Engineer: What surface does this 64-residue minibinder cover on its target, a helix-turn-helix domain protein from Cyanophyceae?

Target sequence: MSRKLTPARKVAPGKILNRELEARDWTKNDLAERMGYSVEIIEAILKGDQEITTEIANDLGKSLETSADVWINLENNYRSELDNQARTVKINNM

Starting binder: PTILEVAVRLAKKYGDDKLASNILNAAYKYEEDDDESVFEEDNLSGYSPEIIQEARDSVKEVLA

Folding the sequences together gives this model.
């Protein structure tokens, strides 16, 4: 197979969350206080180091006035894109 | 309004809970790539032309 990997087609949920905080003029500390989380956990979510679990999605939805499903769907779509790209690389390395 | 607020509003309007996440991804890929095809070809390909146009127009108005 001679095809190269394509760029990711899905945006990380942390990027979307970063942009929403900017649009609202909220700091990481502001979101942390609203959710009852440490700032370190908020930073991990924004970087993509912390998986958006159902609990986190619920808390994001409460703080941002969305359903939890918005965040669950963003996370699942992004992880599926990463898994698909990883599978393609494994096939090539065999 | 923010891009998130637009996406949520349209998802409620059409009763489709996956529409919000698809609009969000389309909006930010459009901003990254400067390529409108991300709405109809990648993220909203299963939706009617009317929904796709409403999403594109609403997102572009916020980003303007």
């Amino acid at each position: 197979m001679s095809r190269k990997l394509t760029p990711a087609r899905k945006v990380a949920p942390g990027k979307i969350l970063n942009r929403e905080l900017e649009a609202r003029d909220w700091t990481k500390n502001d979101l942390a206080e609203r959710m009852g989380y440490s700032v370190e956990i908020i930073e991990a979510i924004l970087k993509g180091d912390q998986e958006i679990t159902t609990e986190i999605a619920n808390d994001l939805g409460k703080s941002l006035e969305t359903s939890a499903d918005v965040w669950i769907n963003l996370e699942n779509n992004y992880r599926s894109e990463l898994d698909n790209q990883a599978r393609t690389v494994k096939i090539n390395n065999m | 309004p923010t891009i998130l607020e637009v996406a949520v509003r349209l998802a409620k309007k059409y009763g489709d809970d996956k529409l919000a996440s698809n609009i969000l991804n389309a909006a930010y890929k459009y901003e990254e790539d400067d390529d409108e095809s991300v709405f109809e070809e990648d993220n909203l390909s299963g939706y009617s032309p009317e929904i796709i146009q409403e999403a594109r127009d609403s997102v572009k108005e916020v980003l303007a």

Analyst: It covers a nonpolar patch around target Val11, Ile16, Trp71 and Leu74, along with the basic Arg9, Lys10, Lys15 and Arg19 and the acidic Glu20 and Asp69. All structures and binding outcomes here are computed, not measured.

Engineer: Each design is compared with the parent sequence, the best so far. What do Tyr28Glu, Lys29Met and Asn43Asp do?

Analyst: They are predicted to be harmful. Glu28 gains salt bridges to target Lys15 and Arg19, and Asp43 to target Lys10. However, position 28 loses target Ile16, and position 29 its hydrogen bond to the target's Ala8 backbone. Charge pairs may be a poor replacement for aromatic packing.

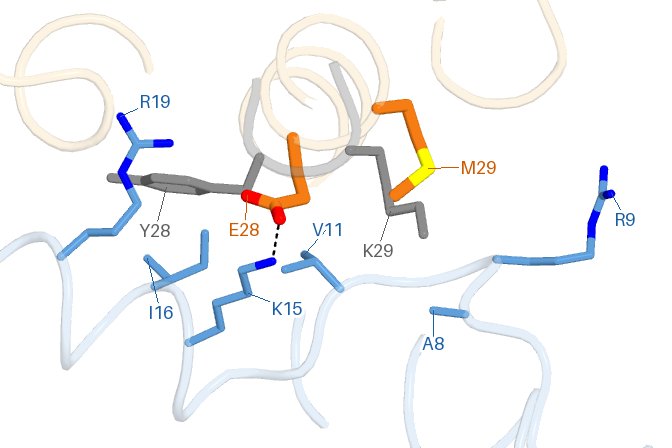
Tyr28Glu and Lys29Met, with old side chains gray, new ones orange, and target residues including Ala8, Ile16 and Arg19 blue. Each close-up shows one of several predicted models, with close polar atoms joined by dashes; some don't hold up in repeat predictions, and the text doesn't count them.

Engineer: What about Val8Tyr, Leu24His and Lys29Glu?

Analyst: That design is predicted to be very harmful. It yields no reliable bound structure, so its contacts are unknown. Leu24 lies against target Ile16 and Leu74 in the parent sequence, where polar histidine may fit poorly.

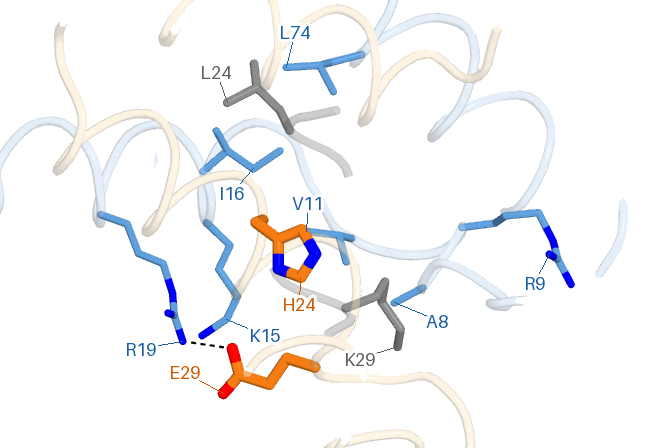
Lys29Glu and Leu24His, with target Arg9, Val11, Ile16 and Leu74.

Engineer: And Asp17Ser, Lys18Glu and Asp42Gln?

Analyst: The predicted effect is harmful. Ser17 removes a negative charge beside target Asp69, but binder Leu4 loses target Leu64, and binder Asn25 loses its hydrogen bond to the target's Arg9 backbone. Such losses may outweigh the relief.

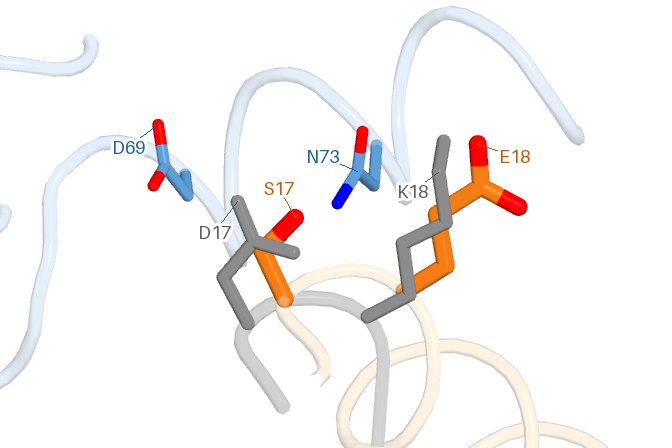
Asp17Ser and Lys18Glu, with target Asp69 and Asn73.

Engineer: How do Lys29Leu, Glu32Leu and Val62Ala fare?

Analyst: They are predicted to be helpful, and all three enter the parent sequence. Leu29 keeps lysine's packing against target Arg9 and Val11 without its hydrogen bond, suggesting a nonpolar side chain suffices. Leu32 gives up a salt bridge to target Lys15, and position 62 stays off the interface. Elsewhere, binder Leu4 and Asp17 gain hydrogen bonds to target Glu20 and Ser67, respectively. No single substitution can take the credit.

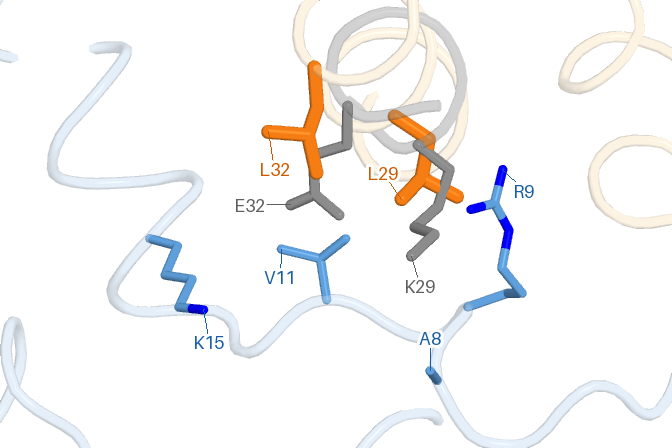
Lys29Leu and Glu32Leu, with target Ala8, Arg9, Val11 and Lys15.

Engineer: What comes of Val6Ala, Asp42Leu and Asn43Phe?

Analyst: They are predicted to be harmless, leaving things about level, so the parent sequence stays. Ala6 and Leu42 make no lasting target contact, and Phe43 only grazes target Leu5. A new salt bridge between binder Glu5 and target Arg24 brings no evident net gain.

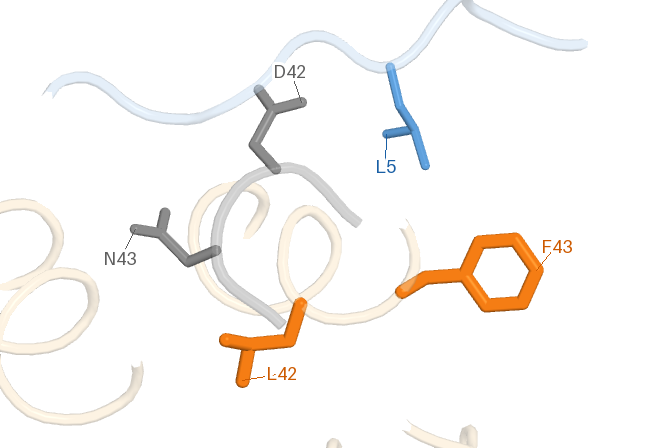
Asp42Leu and Asn43Phe near target Leu5, with the old binder overlaid on the new pose.

Engineer: And Val6Ala and Asn43Phe with Ser45Ala?

Analyst: This combination is predicted to be very harmful. Phe43 now rests against target Arg9 and Lys10, while binder Tyr28 loses target Ile16. That loss may matter, but positions 6 and 45 have no stable target contacts to explain the shift.

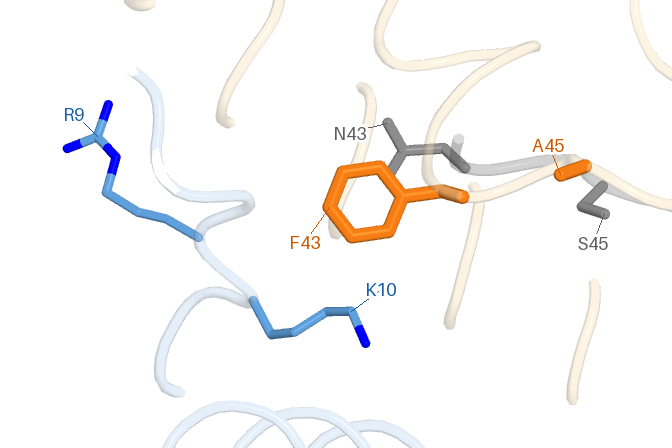
Asn43Phe and Ser45Ala, with target Arg9 and Lys10.

Engineer: What about Glu5Arg, Glu31Asp and Leu32Phe?

Analyst: The prediction is strongly harmful. Arg5 puts positive charge near target Arg24, a likely repulsion. The shorter Asp31 keeps the salt bridge to target Arg19 but loses the packing, and Phe32 finds no partner. Binder Tyr28 again loses target Ile16.

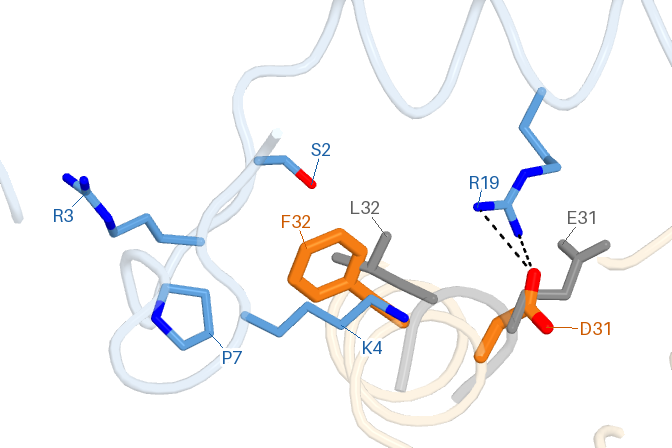
Glu31Asp and Leu32Phe, with target Arg3, Lys4, Pro7 and Arg19.

Engineer: How about Glu36Asp, Asp42Leu and Ser45Ala?

Analyst: Together they are predicted to be helpful, and they join the parent sequence. All lie in the binder's third helix, and none of the new side chains holds a target contact; Asp42 only brushes target Lys10 beforehand. The contacts don't explain the gain, though leucine and alanine generally favor helices.

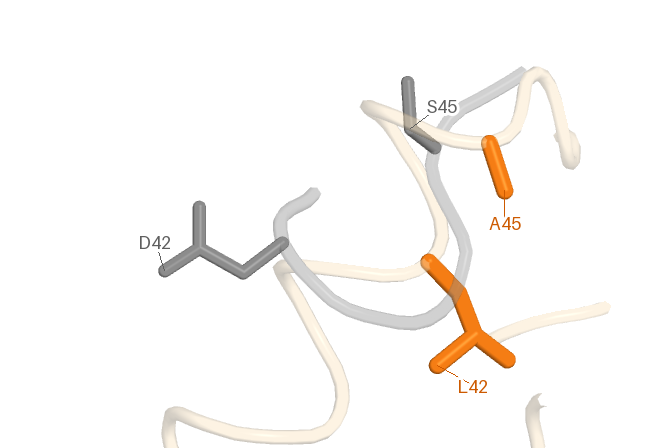
Asp42Leu and Ser45Ala, with the old binder overlaid on the new pose.

Engineer: What do Leu4Phe, Tyr28Asp and Glu41Lys do?

Analyst: They are predicted to be very harmful. Phe4, in the first helix, reaches target Ile16 and Val70 but leaves target Leu64. Asp28 forms a salt bridge with target Lys15 while losing target Ile16 and Arg19. As with glutamate, an acid seems unable to replace the ring's broad coverage.

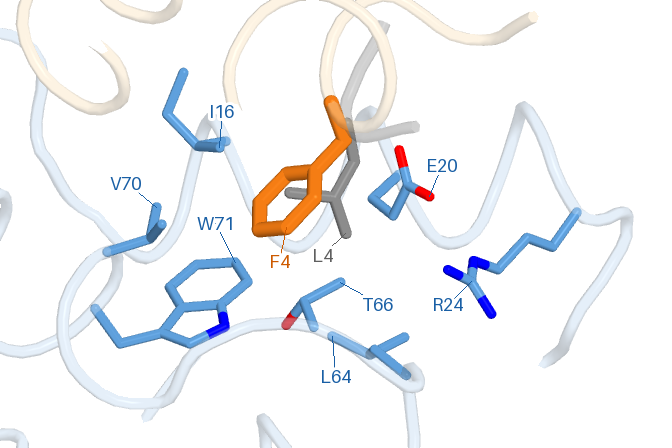
Leu4Phe, with target Ile16, Glu20, Leu64, Val70 and Trp71.

Engineer: And Leu4Ile, Val8Leu and Lys18Ala?

Analyst: A strongly harmful effect is predicted. Ile4 keeps target Glu20 and Trp71 as neighbors but loses target Leu64 and Thr66, and binder Thr2 loses its hydrogen bond to target Glu20. Contacts at positions 8 and 18 are unchanged, so leucine's particular shape may matter at position 4.

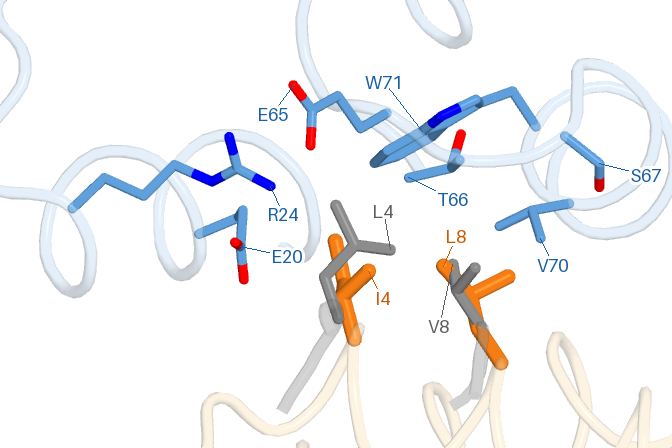
Leu4Ile and Val8Leu, with target Glu20, Thr66 and Trp71.

Engineer: What follows from Glu31Lys, Val38Leu and Glu41Gln?

Analyst: These are predicted to be very harmful. Lys31 loses both the salt bridge and the packing with target Arg19, as one would expect from reversing the charge. Gln41 adds a hydrogen bond to the target's Ala8 backbone, apparently too little to compensate, and Leu38 stays clear of the target.

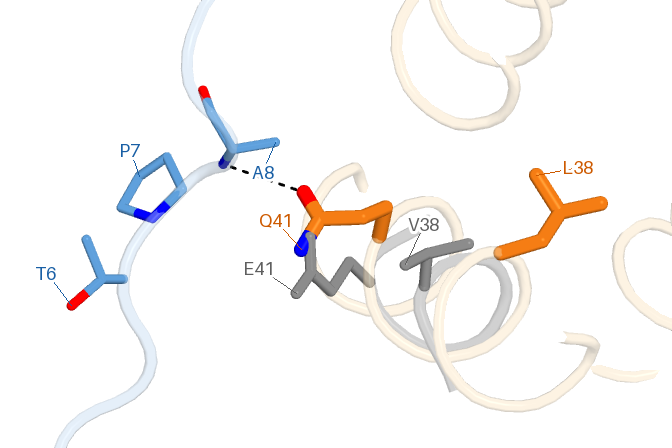
Glu41Gln and Val38Leu with target Thr6, Pro7 and Ala8, the old binder overlaid on the new pose.

Engineer: How do Leu24Phe, Asn25Leu and Glu41Leu fare?

Analyst: The predictions mark them as very harmful. Phe24 touches more of the target, including Trp71, which binder Leu4 loses, perhaps through crowding. Leu25 has no amide to hydrogen-bond with the target backbone at Arg9 and Val11, and Leu41 makes no lasting contact.

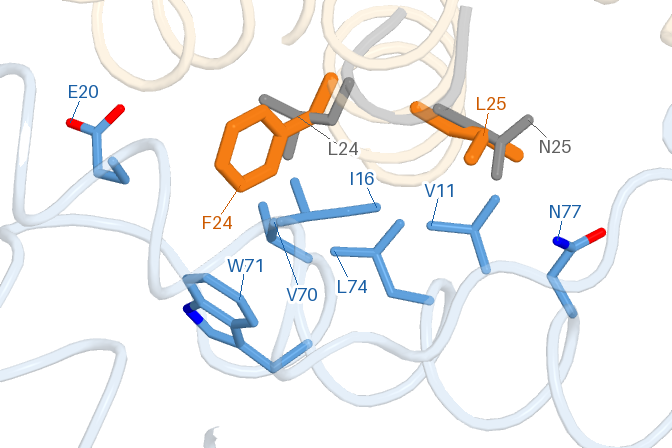
Asn25Leu and Leu24Phe, with target Val11, Ile16, Trp71 and Leu74.

Engineer: What about Val8Tyr, Asp17Ser and Asn22Trp?

Analyst: That set is predicted to be strongly harmful. Tyr8 adds target Ser67, and Trp22 spreads over target Thr6, Pro7, Lys10 and Asn77. Yet position 17 loses its hydrogen bond to target Ser67, as does binder Ser21 to the target's Val70 backbone. The added bulk may disturb the polar fit.

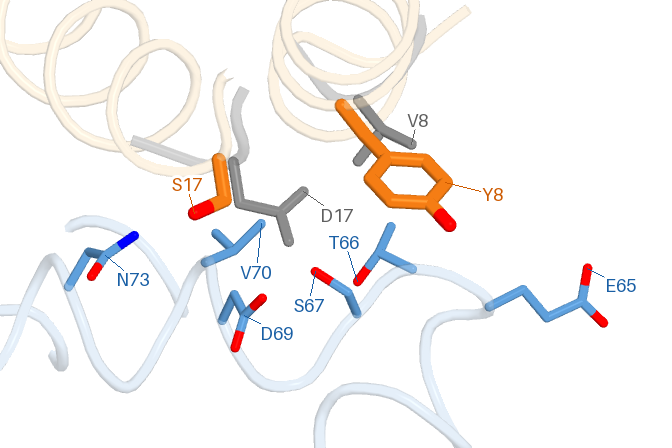
Asp17Ser and Val8Tyr, with target Thr66, Ser67, Asp69 and Asn73.

Engineer: And Asn25Gln, Leu29Ser and Leu44Val?

Analyst: They are predicted to be very harmful. Gln25 retains an amide but loses both bonds to the target backbone, suggesting that length matters too. Small Ser29 gives up packing against target Arg9 and Val11, and binder Tyr28 loses target Ile16 and Arg19. Position 44 remains off the interface.

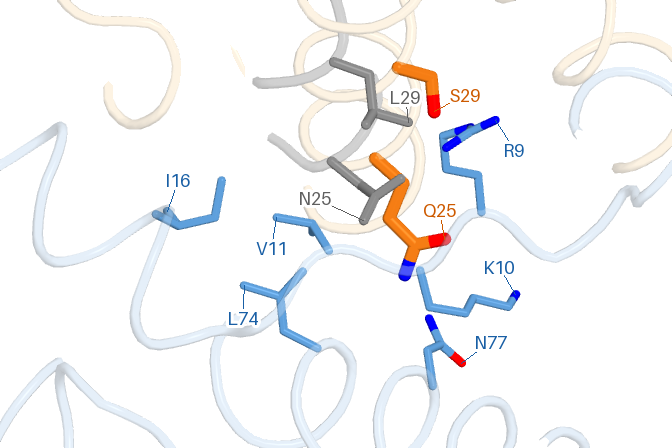
Asn25Gln and Leu29Ser, with target Arg9, Lys10, Val11 and Ile16.

Engineer: What do Leu24Tyr, Asn25Asp and Val38Phe do?

Analyst: Their predicted effect is very harmful. No dependable binding arrangement emerges, so reasons are guesses. Tyr24 may be too large beside target Ile16, and Asp25 lacks asparagine's side-chain hydrogen-bond donor.

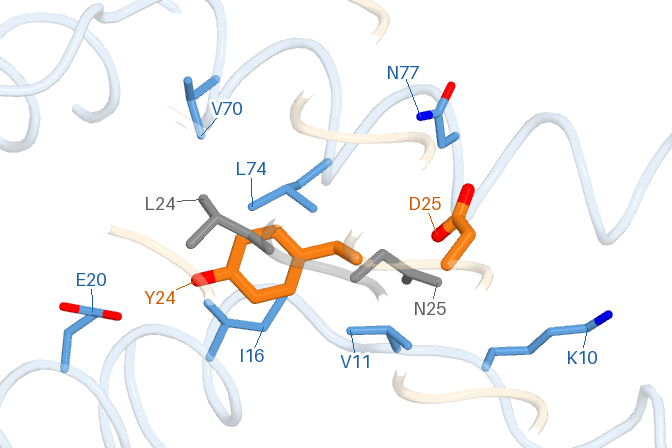
Asn25Asp and Leu24Tyr, with target Lys10, Val11, Ile16 and Leu74.

Engineer: How about Lys18Arg, Ser21Ala and Glu31Trp?

Analyst: They are predicted to be harmful. Ala21 lacks the hydroxyl for bonding to the target's Val70 backbone. Trp31 lies against target Arg19 but forms no salt bridge, while position 18 still just grazes target Asn73. Either lost polar interaction could contribute.

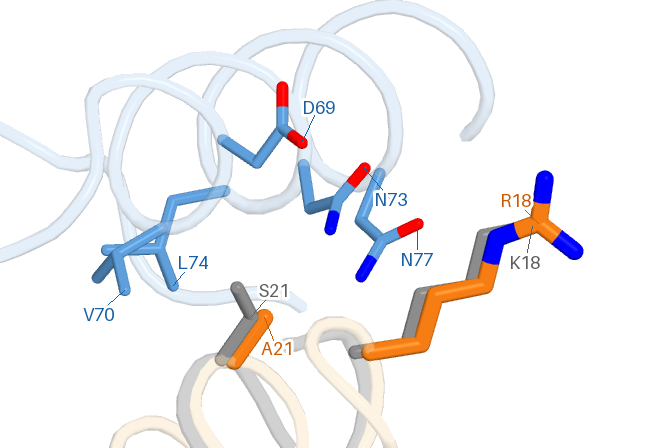
Ser21Ala and Lys18Arg, with target Val70, Asn73 and Leu74.

Engineer: Which design is best overall?

Analyst: The one carrying Lys29Leu, Glu32Leu and Val62Ala plus Glu36Asp, Asp42Leu and Ser45Ala. It is predicted to be far better than the start, with a confidently modelled interface.

Its sequence: PTILEVAVRLAKKYGDDKLASNILNAAYLYELDDDDSVFEELNLAGYSPEIIQEARDSVKEALA

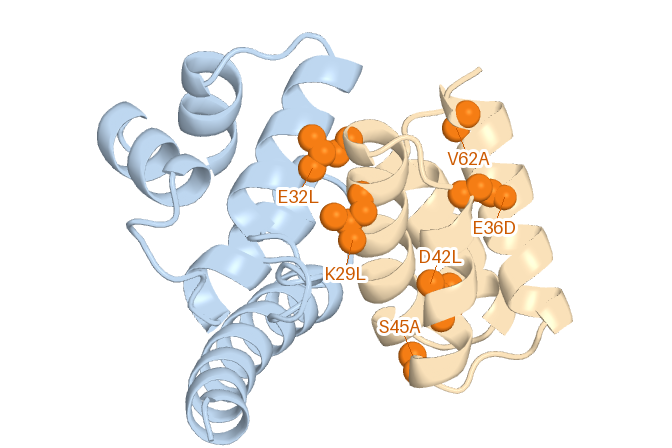
The final complex, with the target pale blue, the binder pale orange and side chains that differ from the start as orange spheres.

Engineer: What does this target want from a binder?

Analyst: Substitutions come in groups here, so each position's role is inferred. Near the binder's start, the predictions favor Thr2 hydrogen-bonding to target Glu20, Leu4 fitting against target Leu64, Thr66 and Trp71, and a compact Val8.

In the second helix, they favor short polar side chains for hydrogen bonds: Asp17 to target Ser67, and Ser21 and Asn25 to the target backbone. Packing comes from Leu24 on target Ile16, aromatic Tyr28 across target Val11, Lys15, Ile16 and Arg19, and Leu29 on target Arg9 and Val11. Glu31 offers both the charge and the reach for target Arg19.

The predictions disfavor designs with acids at binder position 28, rings at 8 or 24, positive charge at 5 or 31, or replacements for Leu4 or Asn25. They favor preserving this fit over adding contacts at its expense.